Client: Which surface of the target does this nanobody cover?

Consultant: A patch of strands and neighbouring loops on a PilZ domain-containing protein from Gammaproteobacteria, where hydrophobic side chains lie among acidic ones.

Client: The target sequence is: MDDQRKEHRTHLIYYLRVYEPETHNLFGHVVDISANGLLITSDKPMEKNSQYILEIEDVSSLDDLSTVDVQVECRWCQGDGSDELFDAGFRLINPSSRMHDMLESYQ

The starting binder is: QLQLVESGGGLVQAGGSLRLSCTASGSYNYLGWFRQGPGKEREFVAYININTGSTYYADSVKGRFTISRDNAKNTLYLQMNSLKSEDTAVYYCAASVIRFLAFTVWGKGTRVTVSS

Co-folded model of the target and the binder:
């Protein structure tokens, strides 16, 4: 029996929830973090070269509902072949000191 | 056709106030203000959801700046109070034309200079 799971995502260490700031609706999940940006997966296509204002779950806080606001620019977006999931790479723009602290906690 | 035209920039003393305007015609879901200071990247300031009227602000401007819209005039405003030298920038009006929050359309900007 062929396993149709997406084993390529077994290295997902963080899977942080990402929200739209005004509505708090789920936008997607951070699935990788680097010094240069974020990899976000979503059920929505993301538009290259657009700027997004997002809230990212801050699990380094004792407050379970804490989020960090970020300004990001979509650098690329690619579907996973099913048209149900999309991955996108984002560049961080002017990250806050709180965002820096959160990113450092994952190193 | 969506066009964004900013106005109202100028020279103002620290502690002063200034009101920016952006004439925005067309169809969009969000309007917002961004700014670019000398040697810096374009920085988010505030946005408003056109359908709900809900607003969202960068931490650096909360309590000092107010975004609003006059639906009858298709005009977005940014009321800037208690201005600081750090607020010196070119201010850009921006629009999100798709259903989710993605700013893709930009005005040409209006310059604000805050002097001591």
């Amino acid at each position: 029996m062929d396993d149709q799971r997406k084993e390529h995502r077994t290295h997902l260490i963080y899977y942080l929830r990402v929200y739209e700031p005004e509505t708090h609706n789920l936008f997607g999940h951070v699935v990788d973090i680097s010094a240069n940006g974020l990899l976000i997966t979503s059920d929505k296509p993301m538009e290259k070269n657009s700027q997004y204002i997002l809230e990212i779950e801050d699990v380094s806080s004792l407050d379970d509902l804490s989020t960090v606001d970020v300004q990001v620019e979509c650098r690329w977006c690619q579907g996973d072949g099913s048209d149900e999931l999309f991955d996108a790479g984002f560049r961080l723009i002017n990250p806050s000191s709180r965002m820096h602290d959160m990113l450092e906690s994952y190193q | 056709q969506l066009q964004l035209v900013e106005s109202g920039g100028g020279l103002v003393q620290a502690g002063g106030s200034l009101r920016l305007s952006c004439t925005a015609s067309g169809s969009y879901n969000y309007l917002g203000w961004f700014r670019q200071g000398p040697g810096k990247e374009r920085e988010f300031v505030a946005y408003i959801n056109i359908n709900t009227g809900s607003t969202y602000y960068a931490d650096s401007v909360k309590g000092r700046f107010t975004i609003s819209r006059d639906n009858a005039k298709n005009t977005l405003y940014l009321q800037m109070n208690s201005l600081k030298s750090e607020d010196t920038a070119v201010y850009y009006c921006a629009a999100s034309v798709i259903r989710f929050l993605a700013f893709t359309v930009w005005g040409k900007g209006t310059r604000v200079t805050v002097s001591s």

How should I read the comparisons?

Consultant: All structures and outcomes here are computed, with no experimental confirmation. Each mutant is compared with the parent sequence, the best design so far. Numbering is sequential along each chain, not an antibody scheme.

Client: What happens with Tyr47→Asn and Tyr56→Glu in the binder?

Consultant: Both tyrosines rest against target Ile53. Tyr47 also hydrogen-bonds to the target's Glu22 backbone, while Tyr56 touches its Pro21 and bonds to its Asp69. The mutant scores below the parent sequence, with no reliable pose. Lost aromatic packing or repulsion from Asp69 could be responsible.

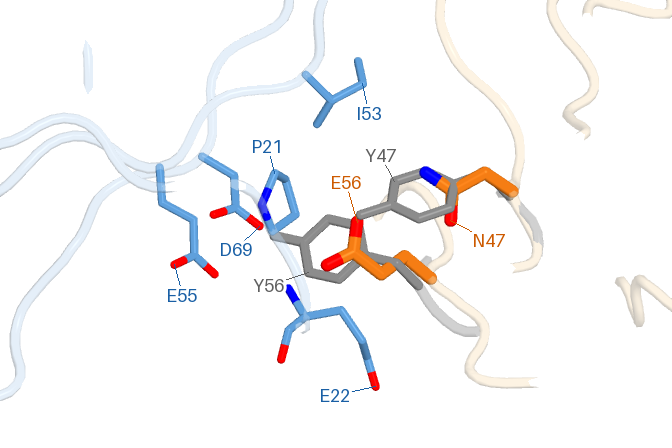
Tyr47→Asn and Tyr56→Glu near target Pro21, Glu22, Ile53 and Asp69, with old side chains gray, new ones orange and target residues blue. These views use one predicted model apiece and draw its polar contacts as dashes; some don't hold up in repeat predictions, and the text doesn't count them.

Client: And Phe100→Val?

Consultant: Phe100, in the binder's third hypervariable loop, leans on target Lys44. Predicted affinity falls, and the binder's placement becomes uncertain. Valine branches close to the backbone, which may suit this loop poorly.

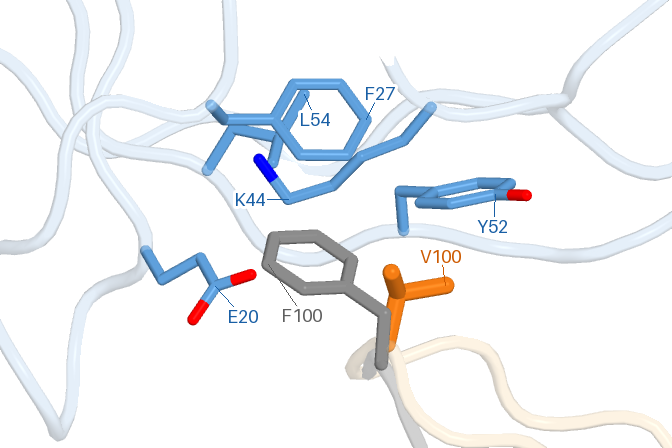
Phe100→Val beside target Phe27 and Lys44.

Client: What about Ala102→Ser?

Consultant: Ala102, in the same loop, sits against target Tyr52. This mutant is predicted to bind worse and has no dependable pose. A hydroxyl may be unwelcome where a methyl group meets the aromatic ring.

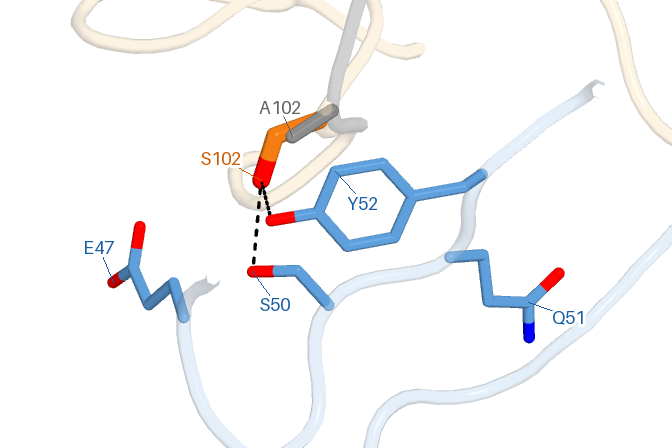
Ala102→Ser beside target Glu47 and Tyr52.

Client: How does Thr104→Ser fare?

Consultant: Thr104 only grazes target Glu47 and Ser50. The modelled interface improves, and this becomes the parent sequence. Serine keeps the hydroxyl and drops a methyl, but it brushes the same residues, so the contacts don't explain the gain.

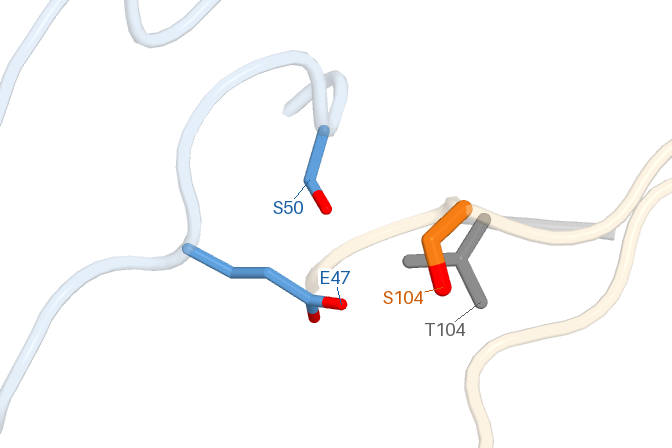
Thr104→Ser beside target Glu47 and Ser50.

Client: What of Phe100→Arg with Leu101→Lys?

Consultant: Phe100 now lies against target Phe27 and Lys44, while Leu101 skims the surface around target Glu20 and Tyr52. The pair scores below the parent sequence. Yet Arg100 forms a salt bridge with target Glu20 and hydrogen bonds nearby, and Lys101 pairs with target Glu22. Stripping water from these charges may cost more than the new bonds repay.

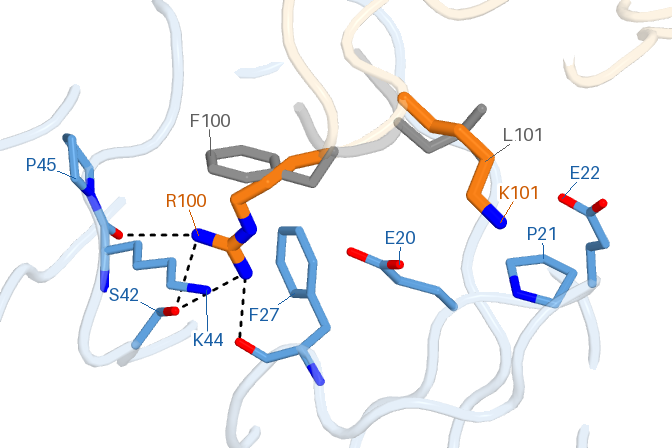
Phe100→Arg and Leu101→Lys among target Glu20, Glu22, Phe27 and Lys44.

Client: And Phe100→Pro?

Consultant: This replaces the same ring on target Phe27 and Lys44. Predicted affinity falls sharply. Proline touches target Glu20, binder Arg99 takes up contact with target Phe27 and Ser42, and binder Tyr47 loses target Glu22. Proline's constrained backbone probably rearranges the loop, with effects beyond it.

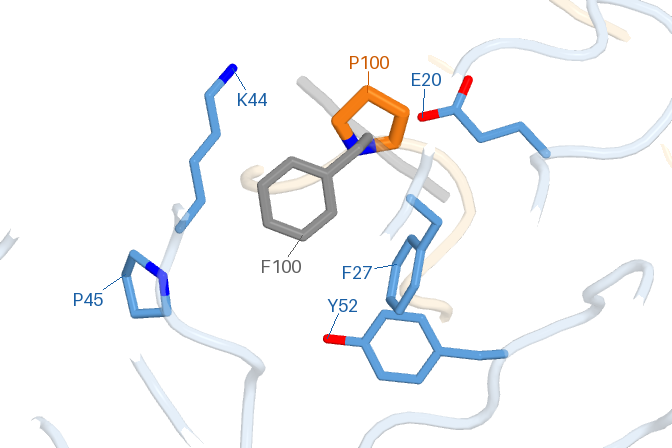
Phe100→Pro near target Glu20, Phe27 and Lys44.

Client: What do Ile50→Ser and Phe100→Ser do together?

Consultant: Binder Ile50 has no lasting target contact, and Phe100 again starts on target Phe27 and Lys44. The mutant is predicted to bind better, and both substitutions carry forward. Ser100 only brushes target Glu47, but binder Leu101 now meets target Phe27, Tyr30 meets target Glu20, and Tyr47 meets target Ile53. A small, flexible residue may let its neighbours settle, though neither substitution can be credited alone.

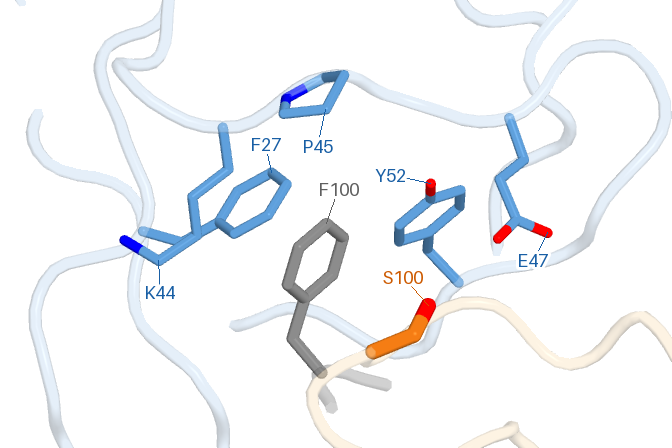
Phe100→Ser near target Phe27, Lys44 and Glu47.

Client: How about Ala102→Tyr?

Consultant: Ala102 is tucked against target Glu47 and Tyr52. The modelled interface deteriorates severely, leaving no trustworthy pose. Taken with the serine result at this position, that suggests a tight space suited to a small, nonpolar group.

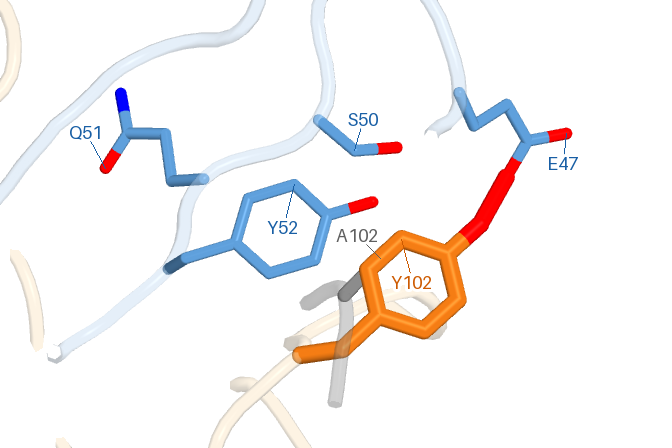
Ala102→Tyr beside target Glu47 and Tyr52.

Client: And Val97→Arg?

Consultant: Val97 makes only glancing contact with target Glu47. Predicted affinity rises, so Arg97 joins the parent sequence. It has no steady target partner, but binder Phe34 and Phe103 gain packing against target Gln51, and binder Asn49 hydrogen-bonds to target Glu20. The effect may be indirect, through loop shape or general attraction to an acidic surface.

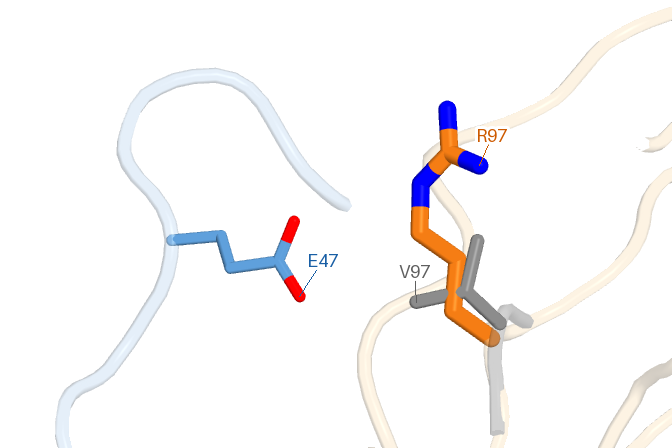
Val97→Arg near target Glu47.

Client: What comes of Tyr56→Thr with Phe103→Leu?

Consultant: Tyr56 covers target Pro21, Glu22 and Ile53 and bonds to target Asp69. Phe103 lies on target Gln51 and Ile53, with a backbone-to-backbone hydrogen bond to Gln51. The mutant scores far below the parent sequence and cannot be placed reliably. Either missing ring could account for that.

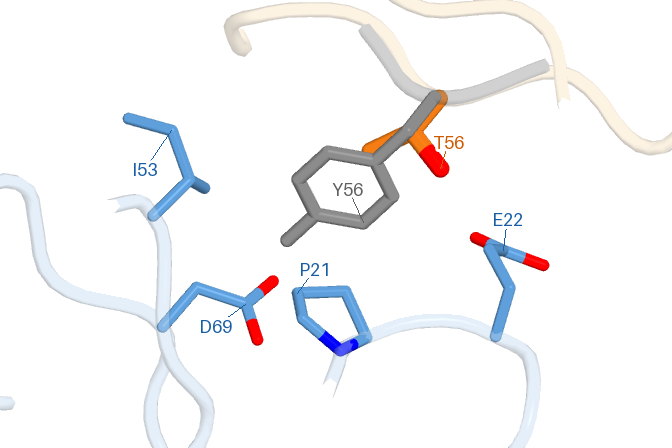
Tyr56→Thr overlaid on the parent's pose, near target Pro21, Glu22, Ile53 and Asp69.

Client: What about Phe103→Gln alone?

Consultant: Here only the ring on target Gln51 and Ile53 is replaced. Predicted affinity falls steeply, with no settled pose. Glutamine could still make the backbone bond, so the ring's packing probably matters, perhaps by holding that bond in register.

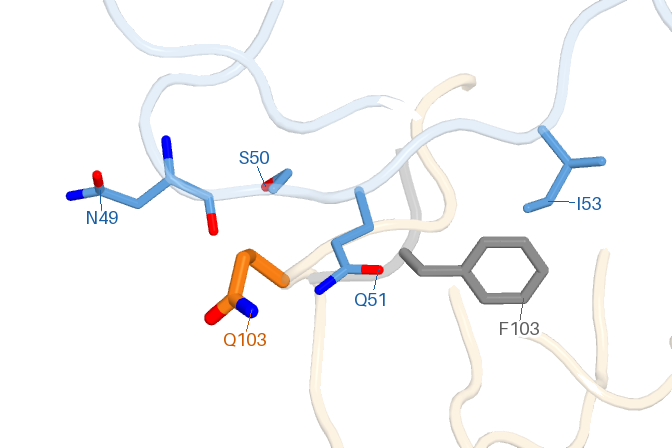
Phe103→Gln overlaid on the parent's pose, beside target Gln51 and Ile53.

Client: And Ala102→Gly with Phe103→Glu?

Consultant: Between them, the original residues cover target Glu47, Gln51, Tyr52 and Ile53. The mutant is predicted to bind much worse, and its position is unresolved. Glycine may loosen the loop, while glutamate would put a charge against a hydrophobic side chain; their effects can't be separated.

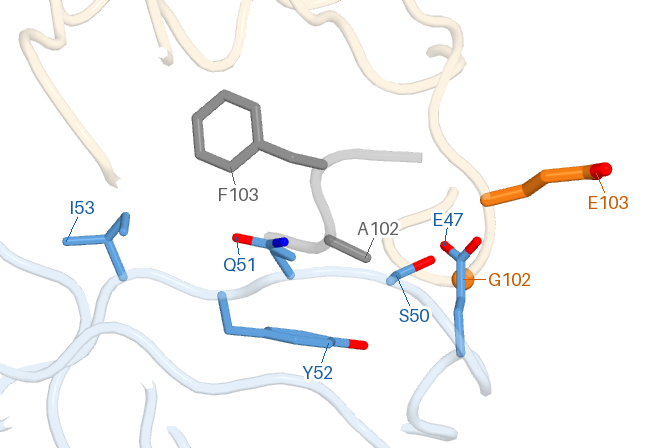
Ala102→Gly and Phe103→Glu overlaid on the parent's pose, near target Glu47, Gln51, Tyr52 and Ile53.

Client: How do Tyr30→Phe and Ala102→Pro compare?

Consultant: Tyr30 touches and hydrogen-bonds to target Glu20, and Ala102 meets target Glu47 and Tyr52. The modelled interface deteriorates greatly, and no clear pose emerges. Phenylalanine lacks the bonding hydroxyl and proline restricts the backbone, so either might contribute.

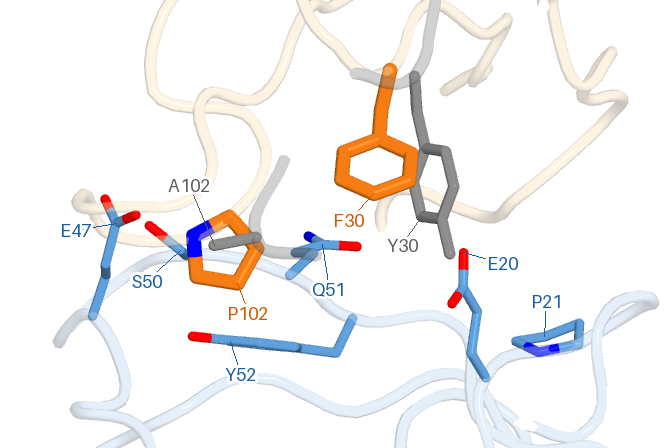
Tyr30→Phe and Ala102→Pro overlaid on the parent's pose, near target Glu20, Glu47 and Tyr52.

Client: What does Phe103→Thr do?

Consultant: It again replaces the ring lying across target Gln51 and Ile53. This scores far below the parent sequence, without a convincing pose. Like glutamine, threonine presumably cannot supply a broad hydrophobic face.

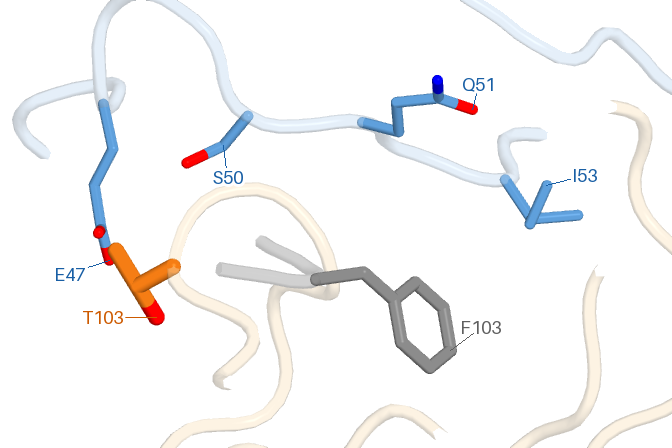
Phe103→Thr overlaid on the parent's pose, beside target Gln51 and Ile53.

Client: And Tyr56→Thr with Phe103→Tyr?

Consultant: Both original rings touch target Ile53, with Tyr56 also bonding to target Asp69 and Phe103 to target Gln51. Predicted affinity falls a long way, and the placement is uncertain. Keeping position 103 aromatic is not enough here, but the cause could be its added hydroxyl, the loss of Tyr56, or both.

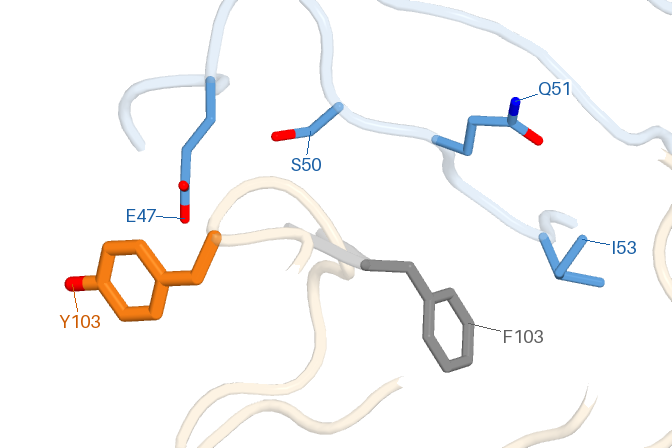
Phe103→Tyr overlaid on the parent's pose, beside target Gln51 and Ile53.

Client: What about Leu101→Trp with Ala102→Val?

Consultant: Leu101 nestles among target Glu20, Phe27 and Tyr52, next to Ala102 on target Glu47 and Tyr52. The mutant is predicted to bind far worse and finds no reliable pose. Both side chains grow, so crowding is plausible at either position.

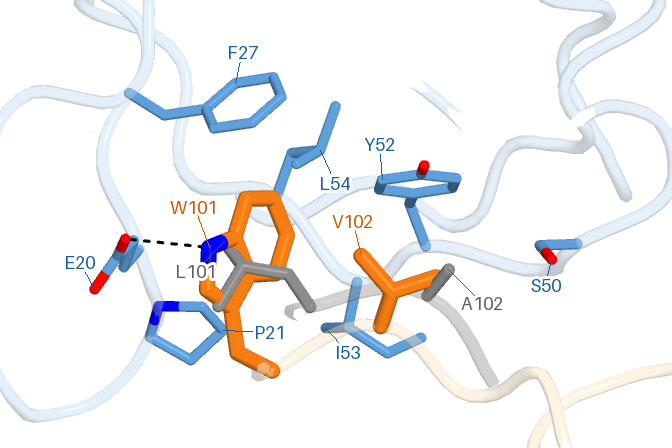
Leu101→Trp and Ala102→Val near target Glu20, Phe27 and Tyr52.

Client: Which design ranks highest overall?

Consultant: The one carrying Ile50→Ser, Val97→Arg, Phe100→Ser and Thr104→Ser. It scores far above the start and has a confidently predicted interface. Its sequence is: QLQLVESGGGLVQAGGSLRLSCTASGSYNYLGWFRQGPGKEREFVAYINSNTGSTYYADSVKGRFTISRDNAKNTLYLQMNSLKSEDTAVYYCAASRIRSLAFSVWGKGTRVTVSS

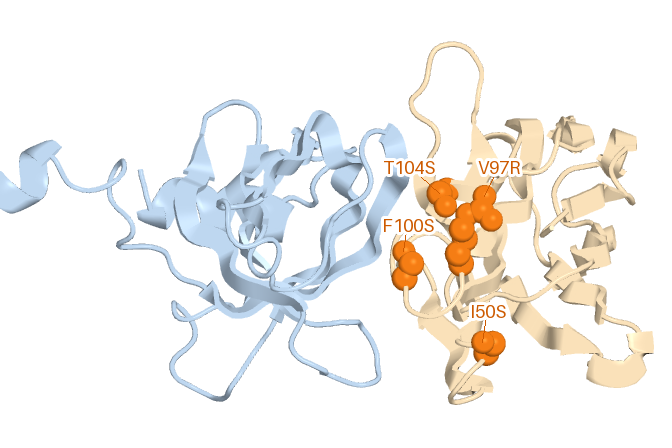
The final complex, with the target pale blue, the binder pale orange and side chains that differ from the start as orange spheres.

Client: So what does this target want from a binder?

Consultant: The predictions favor aromatic packing around target Ile53, supplied by binder Phe34, Phe44, Tyr47, Tyr56 and Phe103. The evidence is clearest for Phe103, where lone substitutions cause large losses. Beside it, they favor a small, nonpolar Ala102 against target Tyr52, with binder Leu101 reaching target Phe27.

Polar contacts surround that core in the model. Binder Tyr30 and Asn49 hydrogen-bond to target Glu20, Ser100 and Ser104 to target Glu47, and Tyr56 to target Asp69, while binder Glu41 forms a salt bridge with target Arg91. Arginine is favored at binder position 97 even without a steady partner.

Client: And what should a binder avoid?

Consultant: The predictions disfavor valine or proline at 100, serine or tyrosine at 102, and polar replacements for the ring at 103. Mutants replacing Tyr30, Tyr47, Tyr56 or Leu101 also score below their parents, though always alongside another substitution. Extra salt bridges from positions 100 and 101 do not raise predicted affinity; the favored design meets the target's acidic residues mainly with neutral hydrogen-bond donors.